Student: The target is PrtN, a phage-related bacterial pyocin activator protein: MNKTELMLLMKYESPIVPLEKICEAYFGCSKNTAKQKAKSGTLPVPAFRLGKSQKLPWMINIQDLASFIEKNSSEAKREWVGTISQ

The starting binder is a nanobody, numbered sequentially along its chain: QVQLQESGGGLVQAGGSLRLSCAASGSSGPFNVMGWYRQAPGKLRELVAAIAKDGVTEYADSVKGRFTISRDNAKNTVYLQMNSLKAEDTAVYYCNALIVGRYSIDSYWGQGTQVTVSS

The predicted pose of the binder on its target:
Amino acid sequence: MNKTELMLLMKYESPIVPLEKICEAYFGCSKNTAKQKAKSGTLPVPAFRLGKSQKLPWMINIQDLASFIEKNSSEAKREWVGTISQ
Amino acid sequence: QVQLQESGGGLVQAGGSLRLSCAASGSSGPFNVMGWYRQAPGKLRELVAAIAKDGVTEYADSVKGRFTISRDNAKNTVYLQMNSLKAEDTAVYYCNALIVGRYSIDSYWGQGTQVTVSS
Repeated sequence: MNKTELMLLMKYESPIVPLEKICEAYFGCSKNTAKQKAKSGTLPVPAFRLGKSQKLPWMINIQDLASFIEKNSSEAKREWVGTISQ
Repeated sequence: QVQLQESGGGLVQAGGSLRLSCAASGSSGPFNVMGWYRQAPGKLRELVAAIAKDGVTEYADSVKGRFTISRDNAKNTVYLQMNSLKAEDTAVYYCNALIVGRYSIDSYWGQGTQVTVSS
């Protein structure tokens, strides 16, 4: 478990989190846009439901969210280093 | 059945130190995360510190630099070293242990141990 995953786990107190709770902060989109992207498979991480009912919320795995955060941070860090290495 | 037993609480002068221990017994282990929460009278329970099985830690801002969490995976035991204690650290401290599944979390709690910091 990395520090990002532990922090998210302690914050949300679950290994999965509703998409609508995190979509604005992490994906920069509204709840309605996030649901559309979940349905079309165009979110940056997998979204799923815990059953077949369309009334069930879209869920995100904390481990996948942590990996997404780490990937974006690493890409930004490489870009930053490249800029100041001139 | 998982059972958590805290020990090491008590009365201590401000600026003093205490070490809490929590041993888990039963069929489970090692736990994915172990940690400490605290609750003062009239306040909500708050996270103090957490430690993952691989040693990754997280601390509340109010205790960073003063408290150190550690664990012994072979003994299913978590420790909290509390240094430079302040009156605001007075609370009941609860041990917590988590088994993290793919879609759910199993959470186990101790009965709590009182820590009282006098001026």

Where do they meet?

Tutor: No assay stands behind any of this: the structures and all effects on binding are a model's predictions. The site includes the target's M1 and N2, a helix bearing K3, L6, M7, L9 and M10, loop residues E13, S14 and P15, strand residue I16, and F48 and L50 farther along the chain.

The binder's V33 in CDR1, framework L47, and A50 and A52 in CDR2 cover target M1, L6 and M10 between them. CDR2 adds polar contacts with M1 and K3, while in CDR3, V100 rests on target P15 and Y103 on I16, F48 and L50.

Student: What happens with D54N and V56L in the binder's CDR2?

Tutor: The predicted effect is strongly negative. D54 hydrogen bonds to the backbone of target M1 and V56 lies against K3, but the variant cannot be placed reliably. Asparagine can still hydrogen bond, so the longer leucine may be crowding the site, though the pair doesn't isolate it.

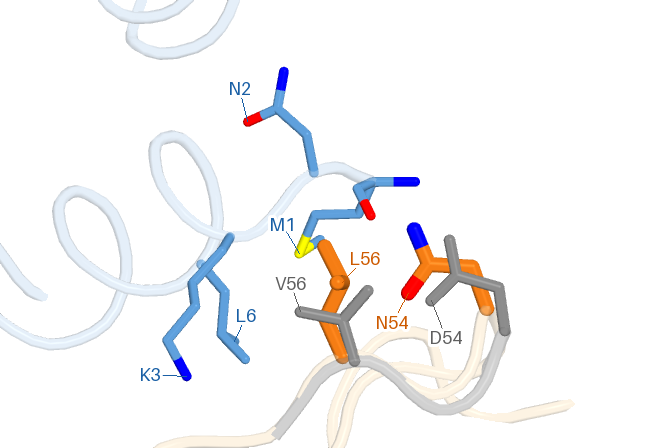
V56L and D54N are laid onto the earlier pose near target M1, N2, K3 and L6, with old side chains gray, new ones orange and target residues blue. The close-ups each come from a single predicted structure, whose polar contacts are dashed; the discussion ignores those that don't recur across predictions.

Student: What about D54K, with R102I in CDR3?

Tutor: Here the predicted effect is plainly negative. K54 loses the bond to target M1 and finds no stable replacement, while position 102 only grazes P15 and I16 with either side chain. Binder V56 gains target N2 and I105 gains L9, evidently without compensating. Lysine cannot accept a hydrogen bond as aspartate does, which may explain the cost.

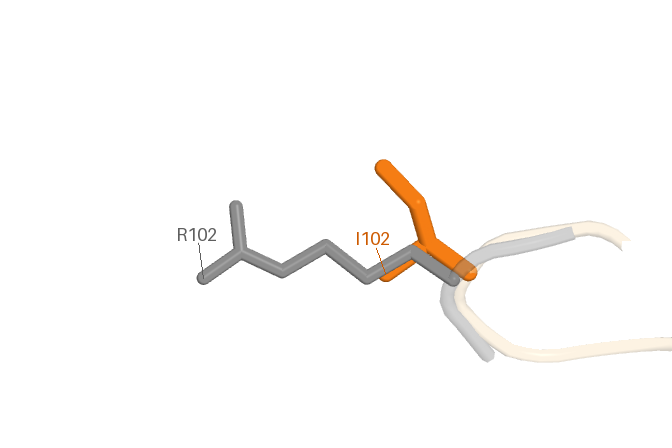
R102I is shown, with no target residue near enough to draw.

Student: And G101D with I105L, both in CDR3?

Tutor: The predicted effect is about neutral. Position 101 stays at the fringe of target P15. I105 only brushes L9, E13 and P15, whereas leucine settles against L9, a natural hydrophobic match that brings no overall gain here. The starting sequence remains the best design so far.

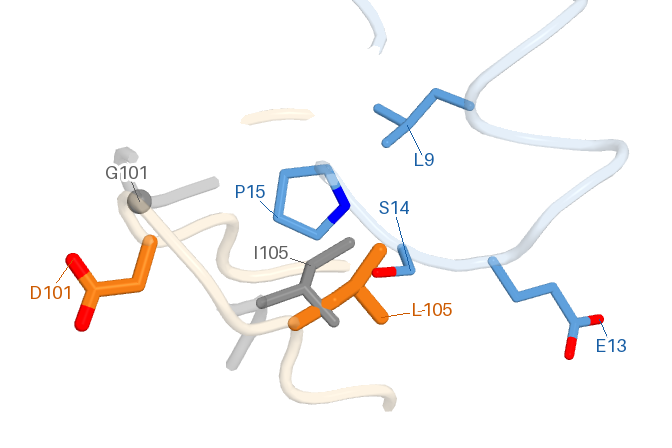
I105L and G101D appear with target L9, E13, S14 and P15.

Student: How do R102Y and I105R fare?

Tutor: They have a large negative predicted effect, leaving no trustworthy pose. Both original residues touch the target lightly, around P15. Arginine at 105 might seem suited to target E13, but it also brings length and charge toward the nonpolar L9. That, or the new ring at 102, could be the trouble.

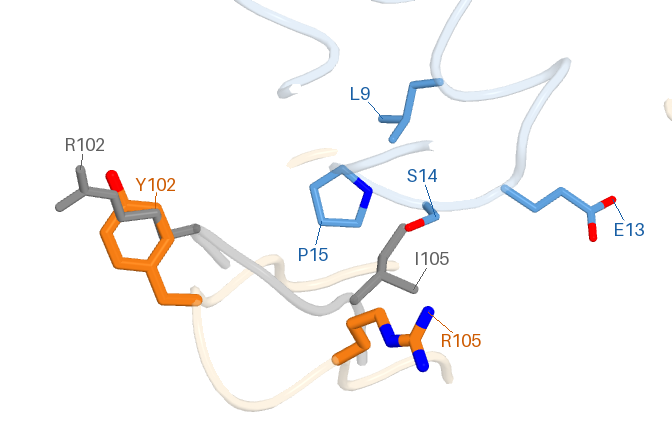
I105R and R102Y are overlaid on the earlier pose beside target L9, E13, S14 and P15.

Student: What of T57I in CDR2 with L98D in CDR3?

Tutor: The effect is predicted to be sharply negative. T57 bonds to target K3 through its backbone and L98 skims M10, but the variant has no dependable placement. Isoleucine keeps the same backbone groups, so I suspect the short, charged aspartate beside M10, though both substitutions remain candidates.

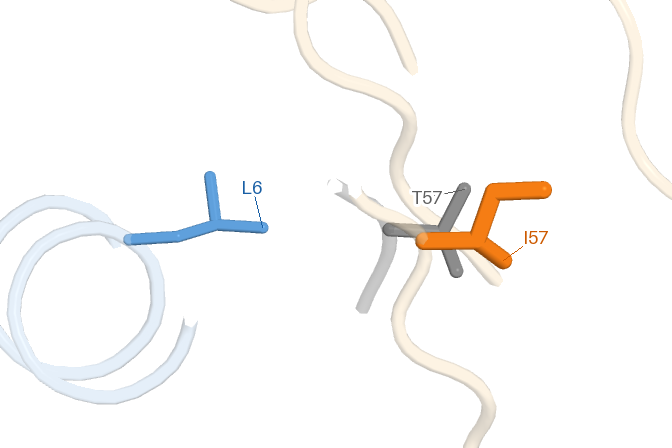
T57I is drawn next to target L6.

Student: Suppose CDR3 takes G101P and Y103F.

Tutor: That gives a strongly negative predicted effect, with no clear binding arrangement. Originally G101 grazes target P15 and Y103 covers I16, F48 and L50. Phenylalanine keeps the ring and drops only the hydroxyl, while proline restricts a backbone that glycine leaves flexible. A distorted loop is plausible but unproven.

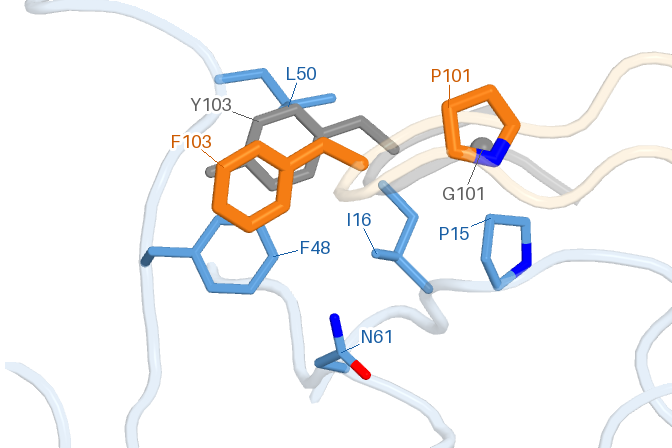
Y103F and G101P are shown with target P15, I16, F48, L50 and N61.

Student: What does E58L in CDR2 do alongside I105L?

Tutor: The predicted effect is plainly positive, making this the best design so far. E58 forms a salt bridge with target K3 and lies on L6 and M7. Leucine gives up the bridge and keeps both nonpolar neighbors, which suit its hydrocarbon side chain. L105 now presses against E13. The gain comes even though binder A52 leaves M1 and T57 loses its bond to K3. I105L is neutral in its earlier pairing, which points toward E58L without isolating it. Both carry forward.

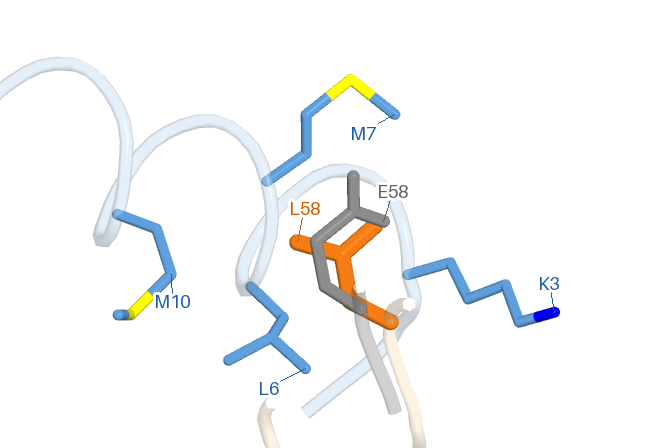
E58L is seen among target K3, L6, M7 and M10.

Student: On that design, what about L98K and S104G in CDR3?

Tutor: The pair's predicted effect is heavily negative. L98 by now lies on target M10; lysine keeps that contact and adds a salt bridge to E13. Position 104 shifts from grazing P15 to grazing E13 and S14. Binder A52 gains M1 and V56 gains M1 and L6, but V100 loses P15 and Y103 loses I16. Glycine may loosen the loop, costing more than the bridge supplies.

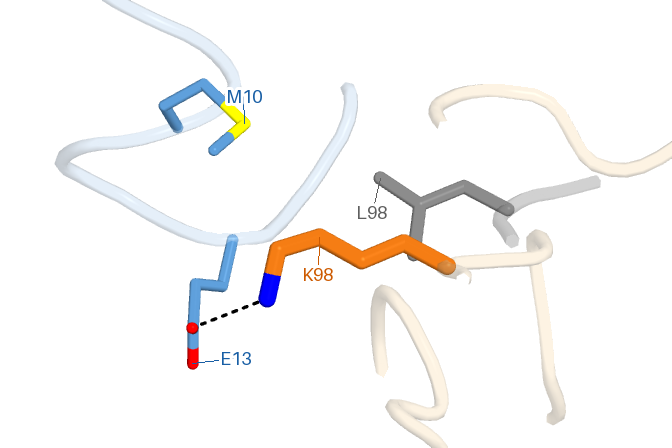
L98K is pictured with target M10 and E13.

Student: And D54N with L58D?

Tutor: The predicted effect is essentially nil. N54 preserves the bond to target M1, and D58 contacts L6 and M7 as leucine does. Binder A52 regains M1 and T57 its bond to K3, while Y37 and L98 lose M10. These shifts may cancel. Since an acid is tolerated here, position 58 doesn't strictly require a hydrophobic residue.

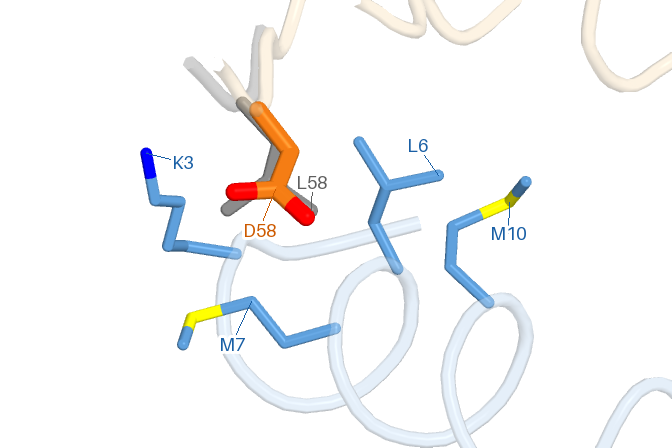
L58D is displayed with target K3, L6, M7 and M10.

Student: What if D54N is paired with L98K?

Tutor: Together they have a clearly positive predicted effect, and both join the best design so far. N54 keeps the bond to target M1, and binder A52 returns to M1. K98 takes leucine's place on M10, presumably through its hydrocarbon stem, with no salt bridge to E13. These modest changes don't fully explain the gain. They do suggest that the earlier setback with L98K depends on S104G, and the one with D54N on V56L, although the background differs there.

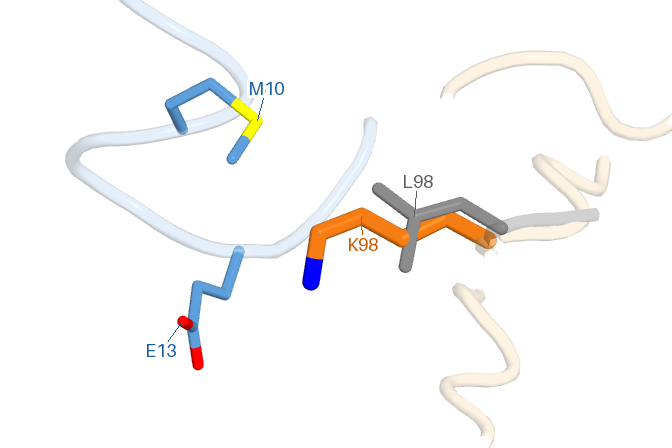
L98K appears beside target M10 and E13.

Student: How about G29E in CDR1 with S104T?

Tutor: Their predicted effect is negligible. Position 29 has no lasting target contact before or after, and threonine brushes P15 just as serine does. There seems to be room at 104 for an extra methyl group, but little for it to grip.

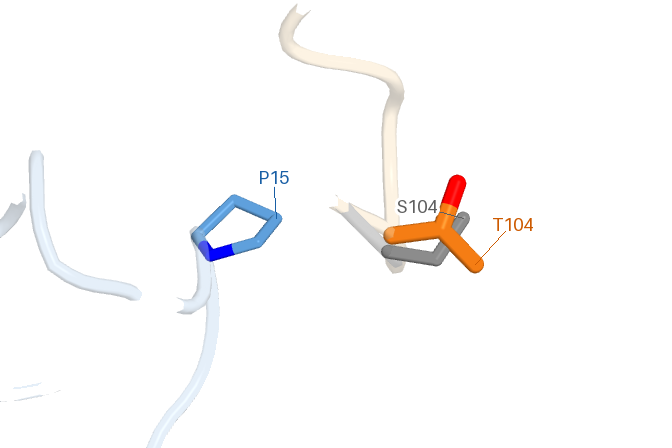
S104T is shown near target P15.

Student: And I99E in CDR3 with S104T?

Tutor: Again the predicted effect is neutral. Neither isoleucine nor glutamate at 99 engages the target steadily, and T104 stays at the edge of P15. Belonging to a binding loop doesn't put a side chain in the interface.

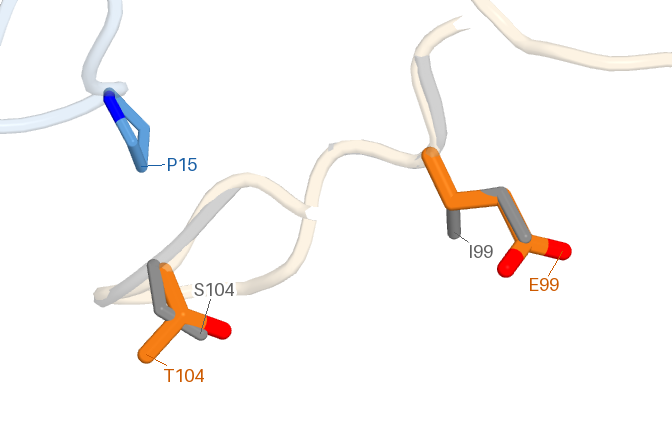
S104T and I99E are drawn with target P15.

Student: What about G29E and I99E together?

Tutor: No real effect is predicted. Both positions remain out of steady contact, so the two added negative charges apparently have nothing on the target to attract or repel.

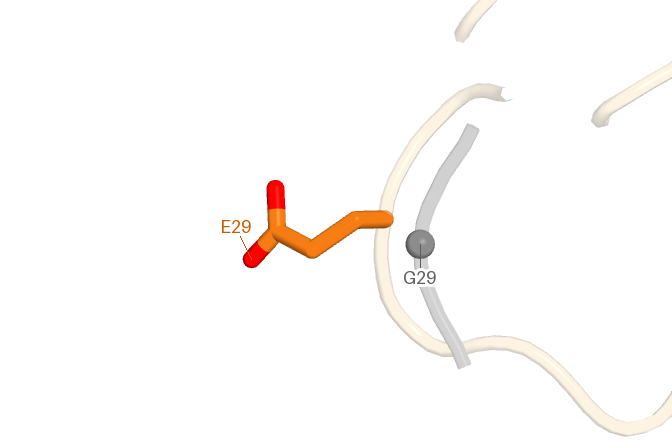
G29E is pictured without any target residue close enough to include.

Student: What comes of T57Q and R102K?

Tutor: The predicted effect is close to none. T57 now only skims target K3 and L6, and glutamine does likewise. Lysine retains arginine's charge and its faint contact with P15 and I16. These look like conservative swaps at the rim.

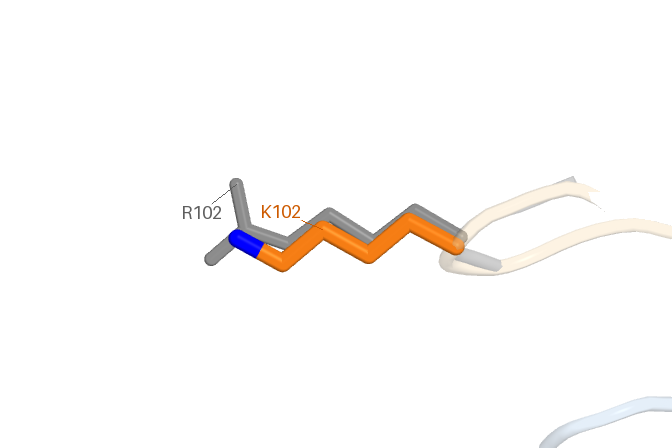
R102K is displayed, with no target residue within drawing range.

Student: What about G101A and Y103V?

Tutor: Their predicted effect is roughly neutral. Alanine grazes target P15 as glycine does. Valine keeps I16 but no longer reaches F48 or L50, while binder Y37 loses M10 and L105 loses S14. The contacts don't explain why this costs so little. The aromatic ring seems dispensable here, which casts more suspicion on proline in the G101P and Y103F variant.

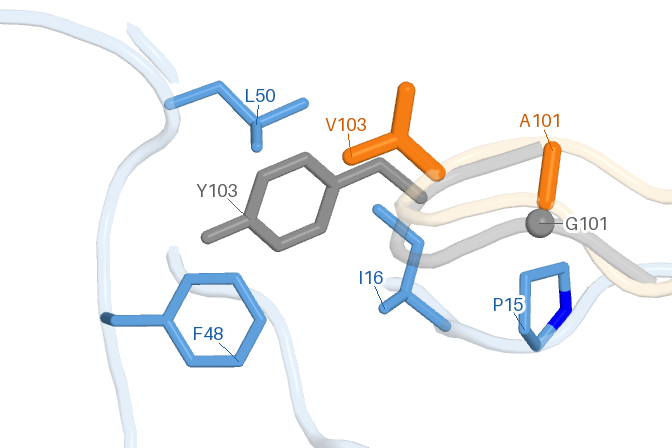
Y103V and G101A are seen with target P15, I16, F48 and L50.

Student: And the reversal N54D, with S104T?

Tutor: It leaves the predicted effect near zero. Aspartate makes the same backbone bond to target M1, T104 still brushes P15, and binder V33 loses M1. Either residue seems to serve at 54, hinting that L98K contributes more to their joint gain. The best design so far keeps N54.

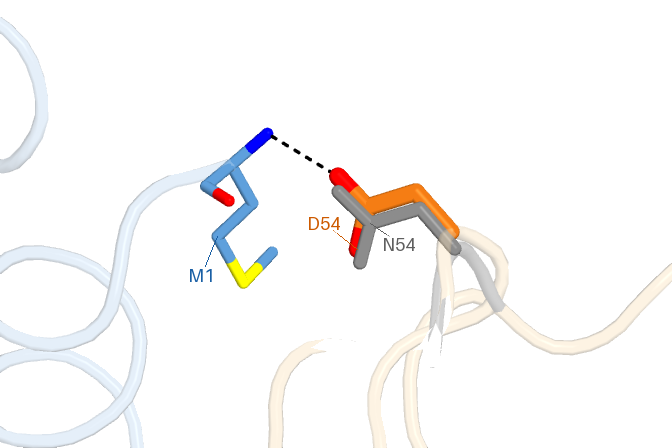
N54D is shown against target M1.

Student: How do A52M in CDR2 and L105W fare?

Tutor: A large negative effect is predicted, and no reliable pose emerges. Beforehand, A52 fits against target M1, and L105 against L9, E13 and S14. Both replacements are much bulkier, so either could overfill an occupied space.

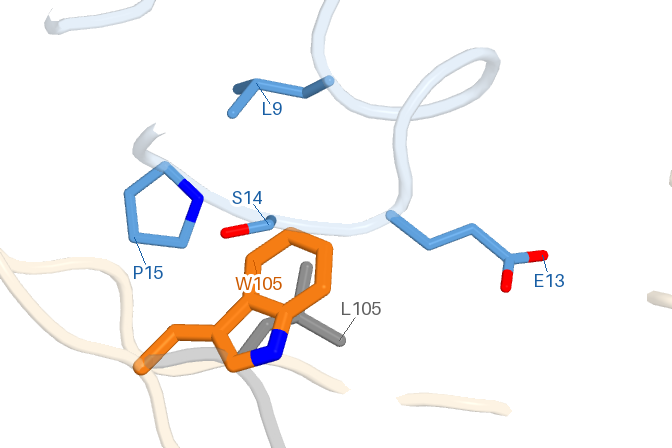
L105W is drawn with target L9, E13, S14 and P15.

Student: Which design is best overall?

Tutor: The one carrying D54N, E58L, L98K and I105L: QVQLQESGGGLVQAGGSLRLSCAASGSSGPFNVMGWYRQAPGKLRELVAAIAKNGVTLYADSVKGRFTISRDNAKNTVYLQMNSLKAEDTAVYYCNAKIVGRYSLDSYWGQGTQVTVSS

Its predicted binding is far better than the start's, with moderate confidence in the modelled interface.

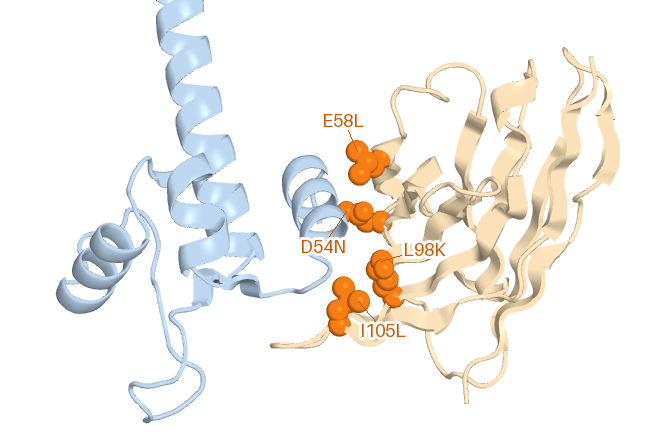
The whole final complex has the target in pale blue, the binder in pale orange and the changed side chains as orange spheres.

Student: So what does this target want from a binder?

Tutor: The predictions favor largely nonpolar cover for its N-terminal helix. Binder Y37, L47, A50, L58 and the stem of K98 surround target M10, with L58 also on L6 and M7. V33 covers M1 and L6, a small A52 fits against M1, and V56 meets N2 and K3. Position 54 suits asparagine or aspartate, bonding to M1's backbone. In CDR3, medium-sized V100 and L105 cover the stretch from target L9 to P15, and Y103 reaches I16, F48 and L50, though valine is tolerated there. Salt bridges to K3 or E13 appear unnecessary, and positions 29 and 99 offer little.

The predictions caution against extra bulk at 52, 56 or 105, lysine at 54, aspartate at 98, proline at 101 and glycine at 104. Each warning comes from paired substitutions, so the partner may share the blame.